Nanobody replacements at the surface of FAD assembly factor SdhE

The target is SdhE, or possibly one domain of it: MSDEMTLEERKVIYRARRGLKEIDVYFDPYVKNYYLKADPAEKALFAELVEQEDPDLLDWFMEVSEPPRTELREFIYKLKQYVHG

The starting binder is a nanobody (VHH): DVQLVESGGGLVQAGGSLRLSCAASGFIYYSSLMYWGRQAPGKGREWVSDIHLSSGNTYYASSVKGRFTISRDNAKNTLYLQMNNLKPEDTALYYCVKVDFRDLGDFDRVWGQGTQVTVSS

Folding the sequences together gives this model.
């Protein structure tokens, strides 16, 4: 299999860099180690997550509010577990 | 290498208070995240509270918000967790963790051994 990224994958990775440490600490490891290896459904979840506004992401990651769907909540938990262990 | 040593755990009645300490050996100013986790008997690890060292921002799990306070003393290289109004469900092994972010997406974790907190009803 080629190691090269698609255009859509490059766009997602670019958008994943928020410049906000509270989010980037979870997004950066996922992008580096997991995103390109993920199946299409998981890649779609991450693509959806990076489309959200920073205030919404911050609230969700810091448990101020819950995301609108169970799939996003579970995926956020997964991203956090990669760092927390 | 940095070592983390927790202290301050013990047996306390419900409604009581404890202050946990996490003393760090070695340099910690490159770390961007320190946090407290806990593990109750027969349960998985649970994130409790963190502090982002660059900003000083603090965050809390909903189960402890308003009761627990994380703080840091830079001069002593020590992280604290003040736990007030303790409940039996707070019973757990409490541990501190330092996460060092090196390159984009690379990190290392350093774990303390933990300190036991037991809250009796």

The site is mostly helical. One stretch of the target presents charged R17, K21, E22, D28 and K32 alongside nonpolar V25 and P29. A second contributes L58, M62 and E63, and the C-terminal end supplies V83 and H84. In the starting design, CDR2 meets target E22, CDR3 spreads over the first stretch and target V83, and CDR1 and the framework reach target H84. Numbering runs sequentially along each chain and follows no antibody scheme. Every structure and outcome here comes from computation, and none from a laboratory measurement. Each round is compared with the reference, the best design up to that point.

Round 1, Y30G+S54D+D103S, is predicted to boost binding and becomes the reference. In CDR2, S54 only grazes target K21, whereas D54 lies against it and forms a salt bridge. Framework S62 also gains a hydrogen bond to target E63. Binder positions 30 in CDR1 and 103 in CDR3 have no consistent contact before or after. Pairing a carboxylate with the lysine is the likeliest explanation, although the three replacements are not tested separately.

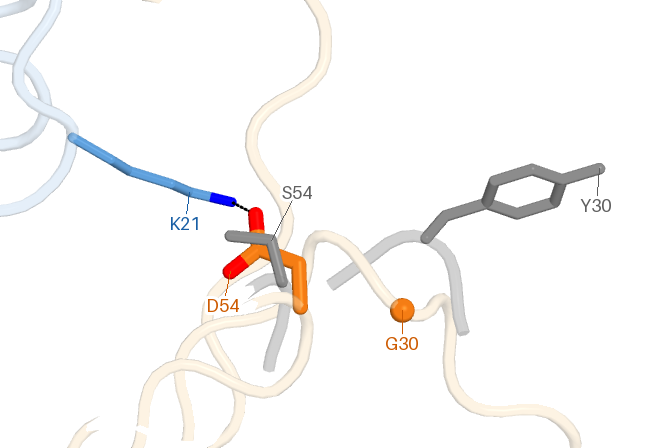
S54D and Y30G with target K21, showing old side chains in gray, new ones in orange and target residues in blue. Throughout, dashed lines are the polar contacts of just the one model drawn; the text goes by what most predictions agree on, which may be fewer bonds.

In round 2, D100T is predicted to diminish binding sharply. D100 in CDR3 has no lasting contact with the target, yet with threonine there the nanobody cannot be placed reliably. The contacts do not explain this, though the aspartate may help shape the loop.

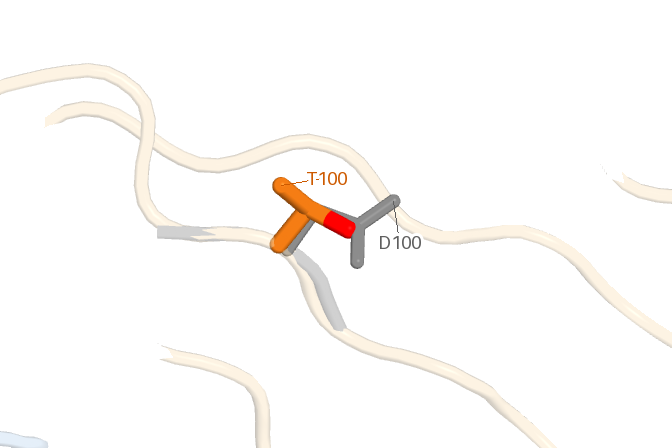
D100T, with no target residue near enough to be drawn.

Round 3 tries D54R+D100S+F101L, which is expected to diminish binding greatly. In the reference, D54 pairs with target K21, CDR3 residue F101 rests on target V25, and D100 has no regular partner. The variant has no dependable binding geometry. Arginine would put a positive charge beside the lysine, but the smaller side chain at 101 or the loss of D100 could also be responsible.

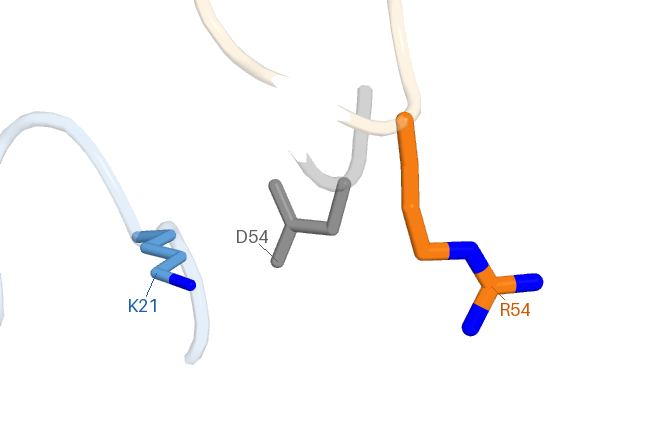
D54R beside target K21, with the variant overlaid on the earlier design's pose.

H52Y+N57S, in round 4, boosts predicted binding, and both CDR2 replacements are carried forward. H52 lies against target E22, while the larger Y52 spans target K21 and E22. N57 donates a hydrogen bond to that glutamate, which the shorter S57 hardly reaches. Binder D54 also loses its close packing with target K21, as does L104 with target R17. The broader ring plausibly outweighs these losses by covering the aliphatic parts of the charged side chains, but the gain belongs to the pair.

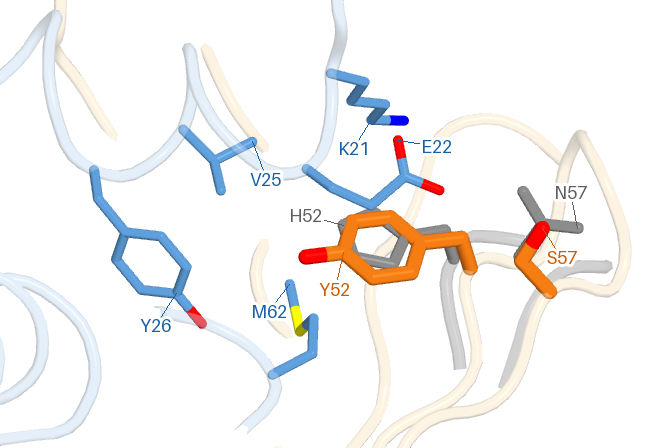
H52Y and N57S with target K21, E22, V25, Y26 and M62.

Round 5 combines D50M+F101L+R109M and strongly diminishes predicted binding. Beforehand, D50 in CDR2 brushes target Y26, F101 covers target V25 and V83, and R109 in CDR3 hydrogen-bonds to the backbone of target V83 and H84. No trustworthy complex emerges afterward. Methionine cannot reproduce the arginine's hydrogen bonds, which is one possible cause among several.

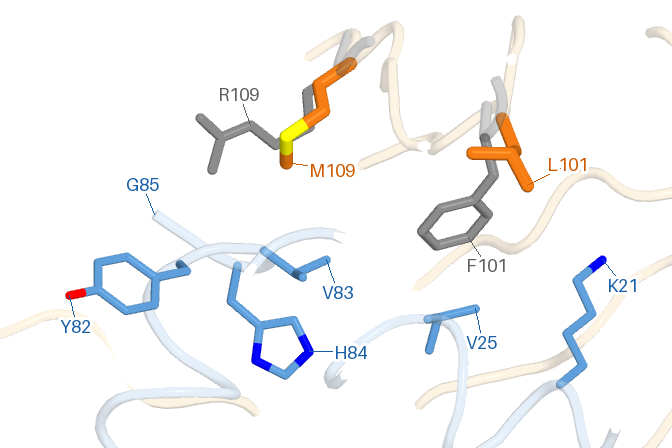
R109M and F101L overlaid on the earlier design's pose, with target K21, V25 and Y82 through G85.

Round 6 makes the single replacement Y52F, which is predicted to diminish binding. Phenylalanine keeps the contacts with target K21 and E22 and adds target V25, while binder D50 gains a hydrogen bond to target Y26. These additions do not account for the decline. The tyrosine hydroxyl may suit the charged surroundings better than a bare ring, although no specific hydrogen bond is seen for it.

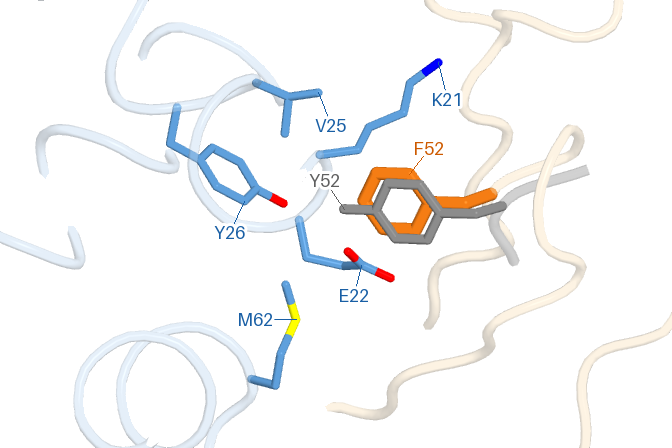
Y52F among target K21, E22, V25, Y26 and M62.

With Y35Q in round 7, modelled binding is greatly diminished. Y35 in CDR1 sits against target H84 and hydrogen-bonds to its backbone, whereas the glutamine variant finds no well-defined position on the target. Glutamine can form hydrogen bonds but lacks the rigid aromatic face, which suggests that the ring matters here.

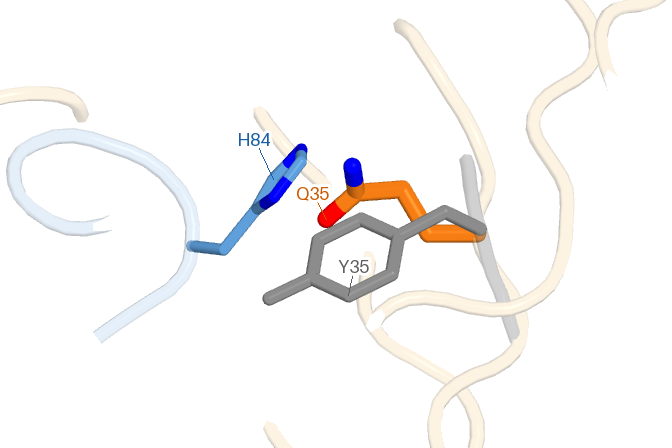
Y35Q near target H84, superimposed on the earlier design's pose.

Round 8, Y52F+S57G+F101L, is predicted to diminish binding by a wide margin. F52 extends its contacts to target V25 and M62, G57 gives up the serine's faint touch on target E22, and L101 meets target K21 and V25 where F101 covers V25 and V83. Binder S55 gains a hydrogen bond to target E22, while the backbone of binder S31 loses one to target K21. The drop exceeds that of Y52F alone, so a more flexible CDR2, the missing ring at 101, or both probably add to the cost.

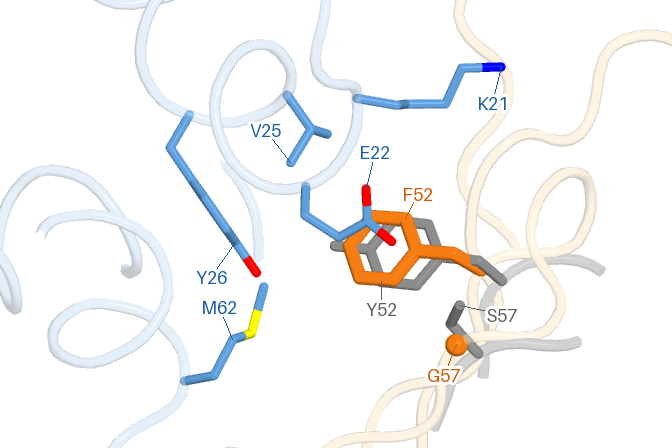
Y52F and S57G with target K21, E22, V25, Y26 and M62.

In round 9, V99L is predicted to boost binding, and this variant becomes the reference. V99 in CDR3 just reaches target V83, while leucine lightly touches both V25 and V83. Elsewhere, binder R45, W47 and Y52 gain packing against target G85, K80 and M62 respectively. The longer nonpolar side chain may let the whole interface settle more closely. Binder Y35 loses its hydrogen bond to target H84, consistent with its ring being the more important feature.

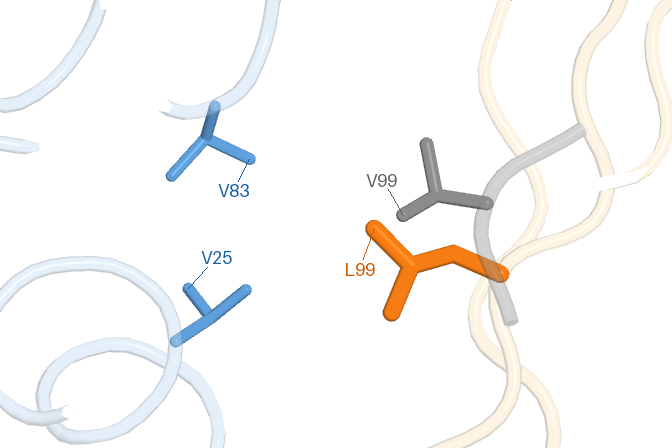
V99L with target V25 and V83.

L99M+F107L leaves predicted binding essentially unchanged in round 10, so the reference stays. M99 presses more fully on target V25 and V83 than leucine does. Further along CDR3, L107 keeps the phenylalanine's contacts with target P29 and V83 but loses V25. Packing also lapses between Y52 and target M62, and between D106 and target K32. This nonpolar patch seems to accept other hydrophobic side chains, perhaps with gains and losses cancelling.

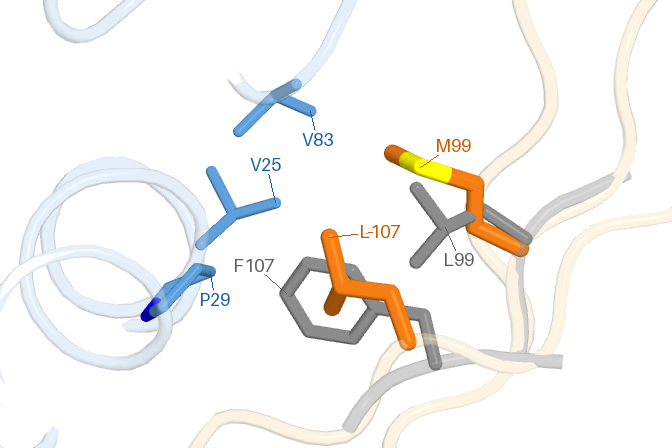
F107L and L99M with target V25, P29 and V83.

Round 11 pairs Y52F+D54S, and computed binding is much diminished. F52 again adds target V25, but S54 only skims target K21 and the salt bridge is gone. Framework R45 loses packing with target G85, and W47 with target M62 and K80, although Y35 recovers its hydrogen bond. Y52F alone costs less on the previous reference, which supports a role for the negative charge at 54.

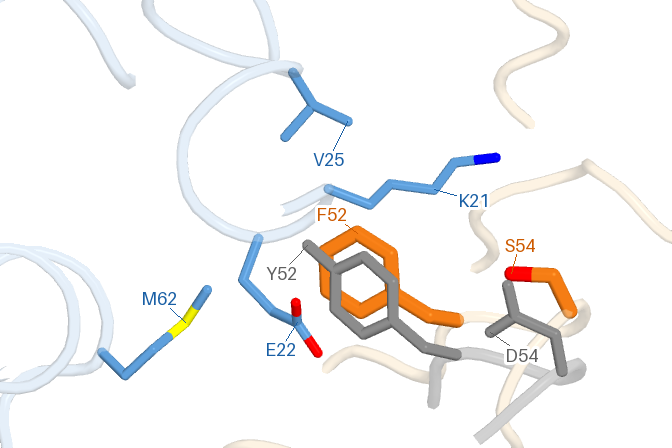
Y52F and D54S with target K21, E22, V25 and M62.

Y52K+F107V, in round 12, is expected to diminish binding severely. The reference has Y52 against target K21, E22 and M62, and F107 against target V25, P29 and V83. The variant's placement is too uncertain to assign contacts. Lysine might pair with the glutamate but would also approach target K21, and valine offers far less nonpolar surface than phenylalanine, so either replacement could be at fault.

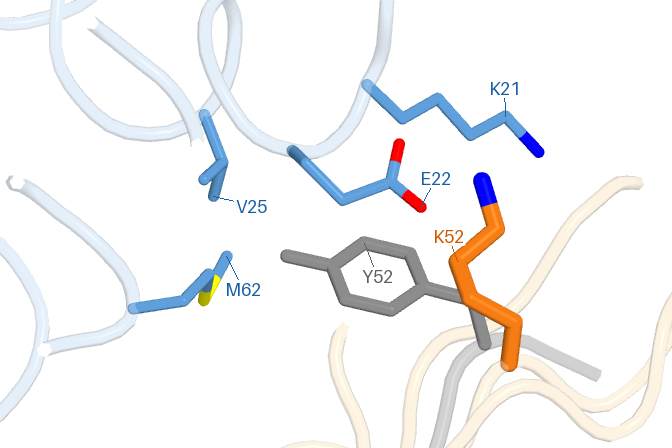
Y52K overlaid on the earlier design's pose, with target K21, E22, V25 and M62.

Round 13 introduces L33I+D54G+L104I, which markedly diminishes predicted binding. In CDR1, I33 makes firmer contact with target V25 than L33 does. However, G54 abandons target K21, and I104 in CDR3 keeps target D28 while losing R17. Binder K65 also loses a hydrogen bond to the backbone of target M62, and D106 its packing with target K32. The missing salt bridge fits the other results at 54, though it is not isolated here.

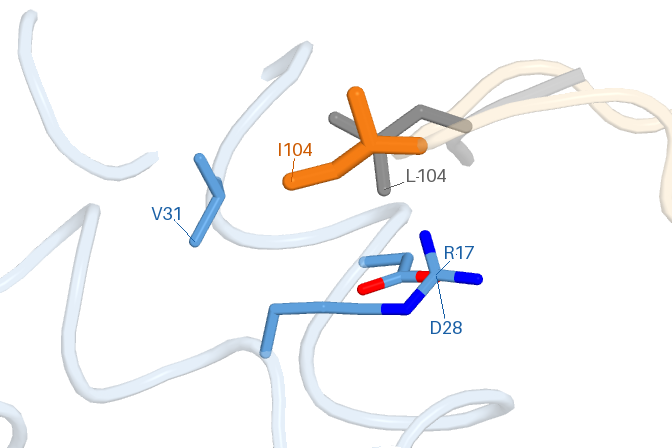
L104I with target R17, D28 and V31.

In round 14, G105N is predicted to diminish binding. This CDR3 glycine lies in glancing contact with target D28, P29 and K32. Asparagine leans on that lysine and adds a backbone hydrogen bond to it, and D54 packs closer to target K21. In exchange, D106 loses packing with target K32, and F107 with target V25. A side chain at 105 may therefore displace its neighbors from more useful positions.

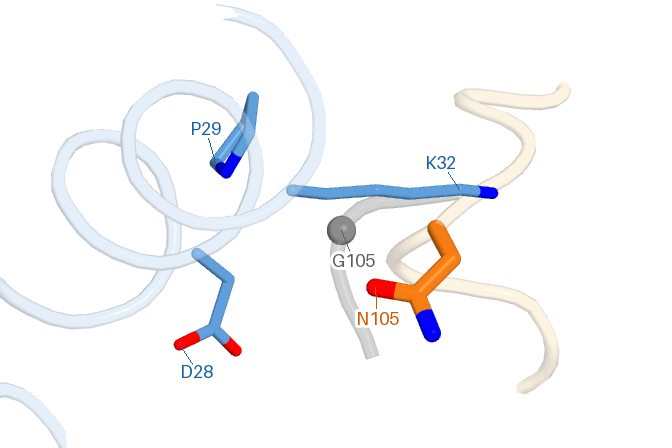
G105N with target D28, P29 and K32.

Round 15, Y59N+L99F, diminishes modelled binding steeply. Y59 in CDR2 hydrogen-bonds to target E22 and lies across E22, L58 and M62, while L99 lightly meets target V25 and V83. The variant yields no reliable arrangement of the two proteins. Asparagine is probably too short to bridge the two target helices, and phenylalanine may crowd position 99, but these effects cannot be separated.

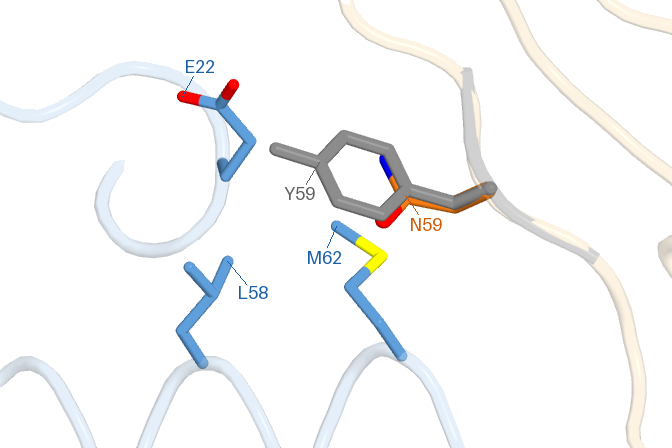
Y59N superimposed on the earlier design's pose, with target E22, L58 and M62.

D106E, in round 16, leaves predicted binding about level and is not adopted. Both acidic side chains lie against target K32 and form a salt bridge with it. The flexible lysine presumably accommodates the extra methylene group in CDR3.

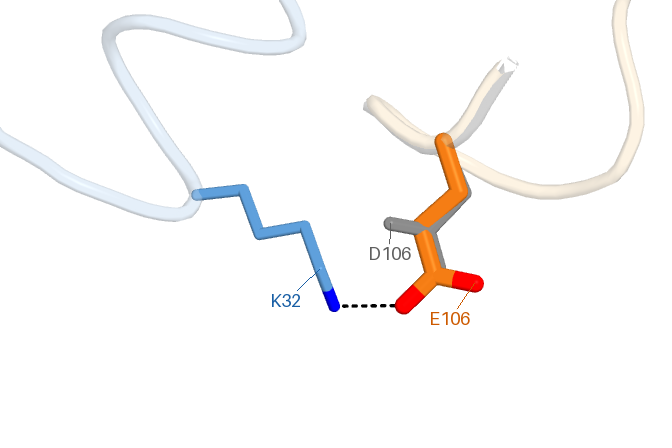
D106E beside target K32.

The best design overall is the reference from round 9, carrying Y30G+H52Y+S54D+N57S+V99L+D103S. Together these replacements are predicted to boost binding greatly over the start, and the interface is modelled with confidence.

Its sequence is: DVQLVESGGGLVQAGGSLRLSCAASGFIYGSSLMYWGRQAPGKGREWVSDIYLDSGSTYYASSVKGRFTISRDNAKNTLYLQMNNLKPEDTALYYCVKLDFRSLGDFDRVWGQGTQVTVSS

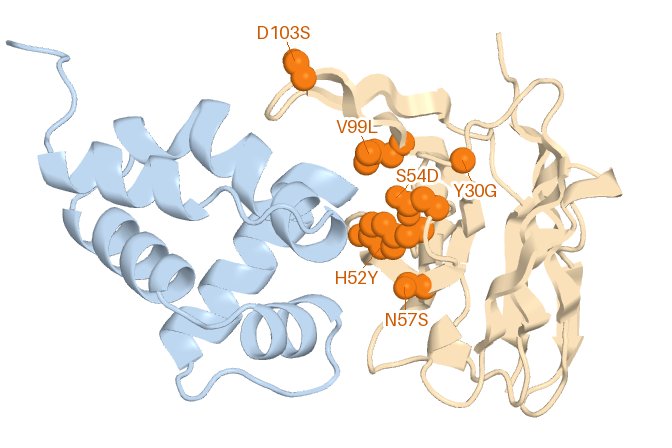
The whole final complex, with the target in pale blue, the binder in pale orange and side chains that differ from the start as orange spheres.

The predictions favor a binder that covers the nonpolar patch at target V25, P29 and V83 and places acidic side chains beside the target's lysines. For the patch, that means leucine at binder position 99 and phenylalanine at 101 and 107, with M99 and L107 tolerated together. For the lysines, it means aspartate at 54 facing target K21, and either acid at 106 facing target K32. Tyrosines at 52 and 59 suit the surface around target E22 and M62, while binder Y35, W47 and R109 hold the target's C-terminal end.

The predictions argue most directly against replacing binder Y35 with glutamine, Y52 with phenylalanine, G105 with asparagine or D100 with threonine, even though D100 makes no consistent contact. With less certainty, because the evidence comes from combined replacements, they also disfavor removing the acid at 54, shortening Y59, replacing R109, or using leucine at 101 or valine at 107.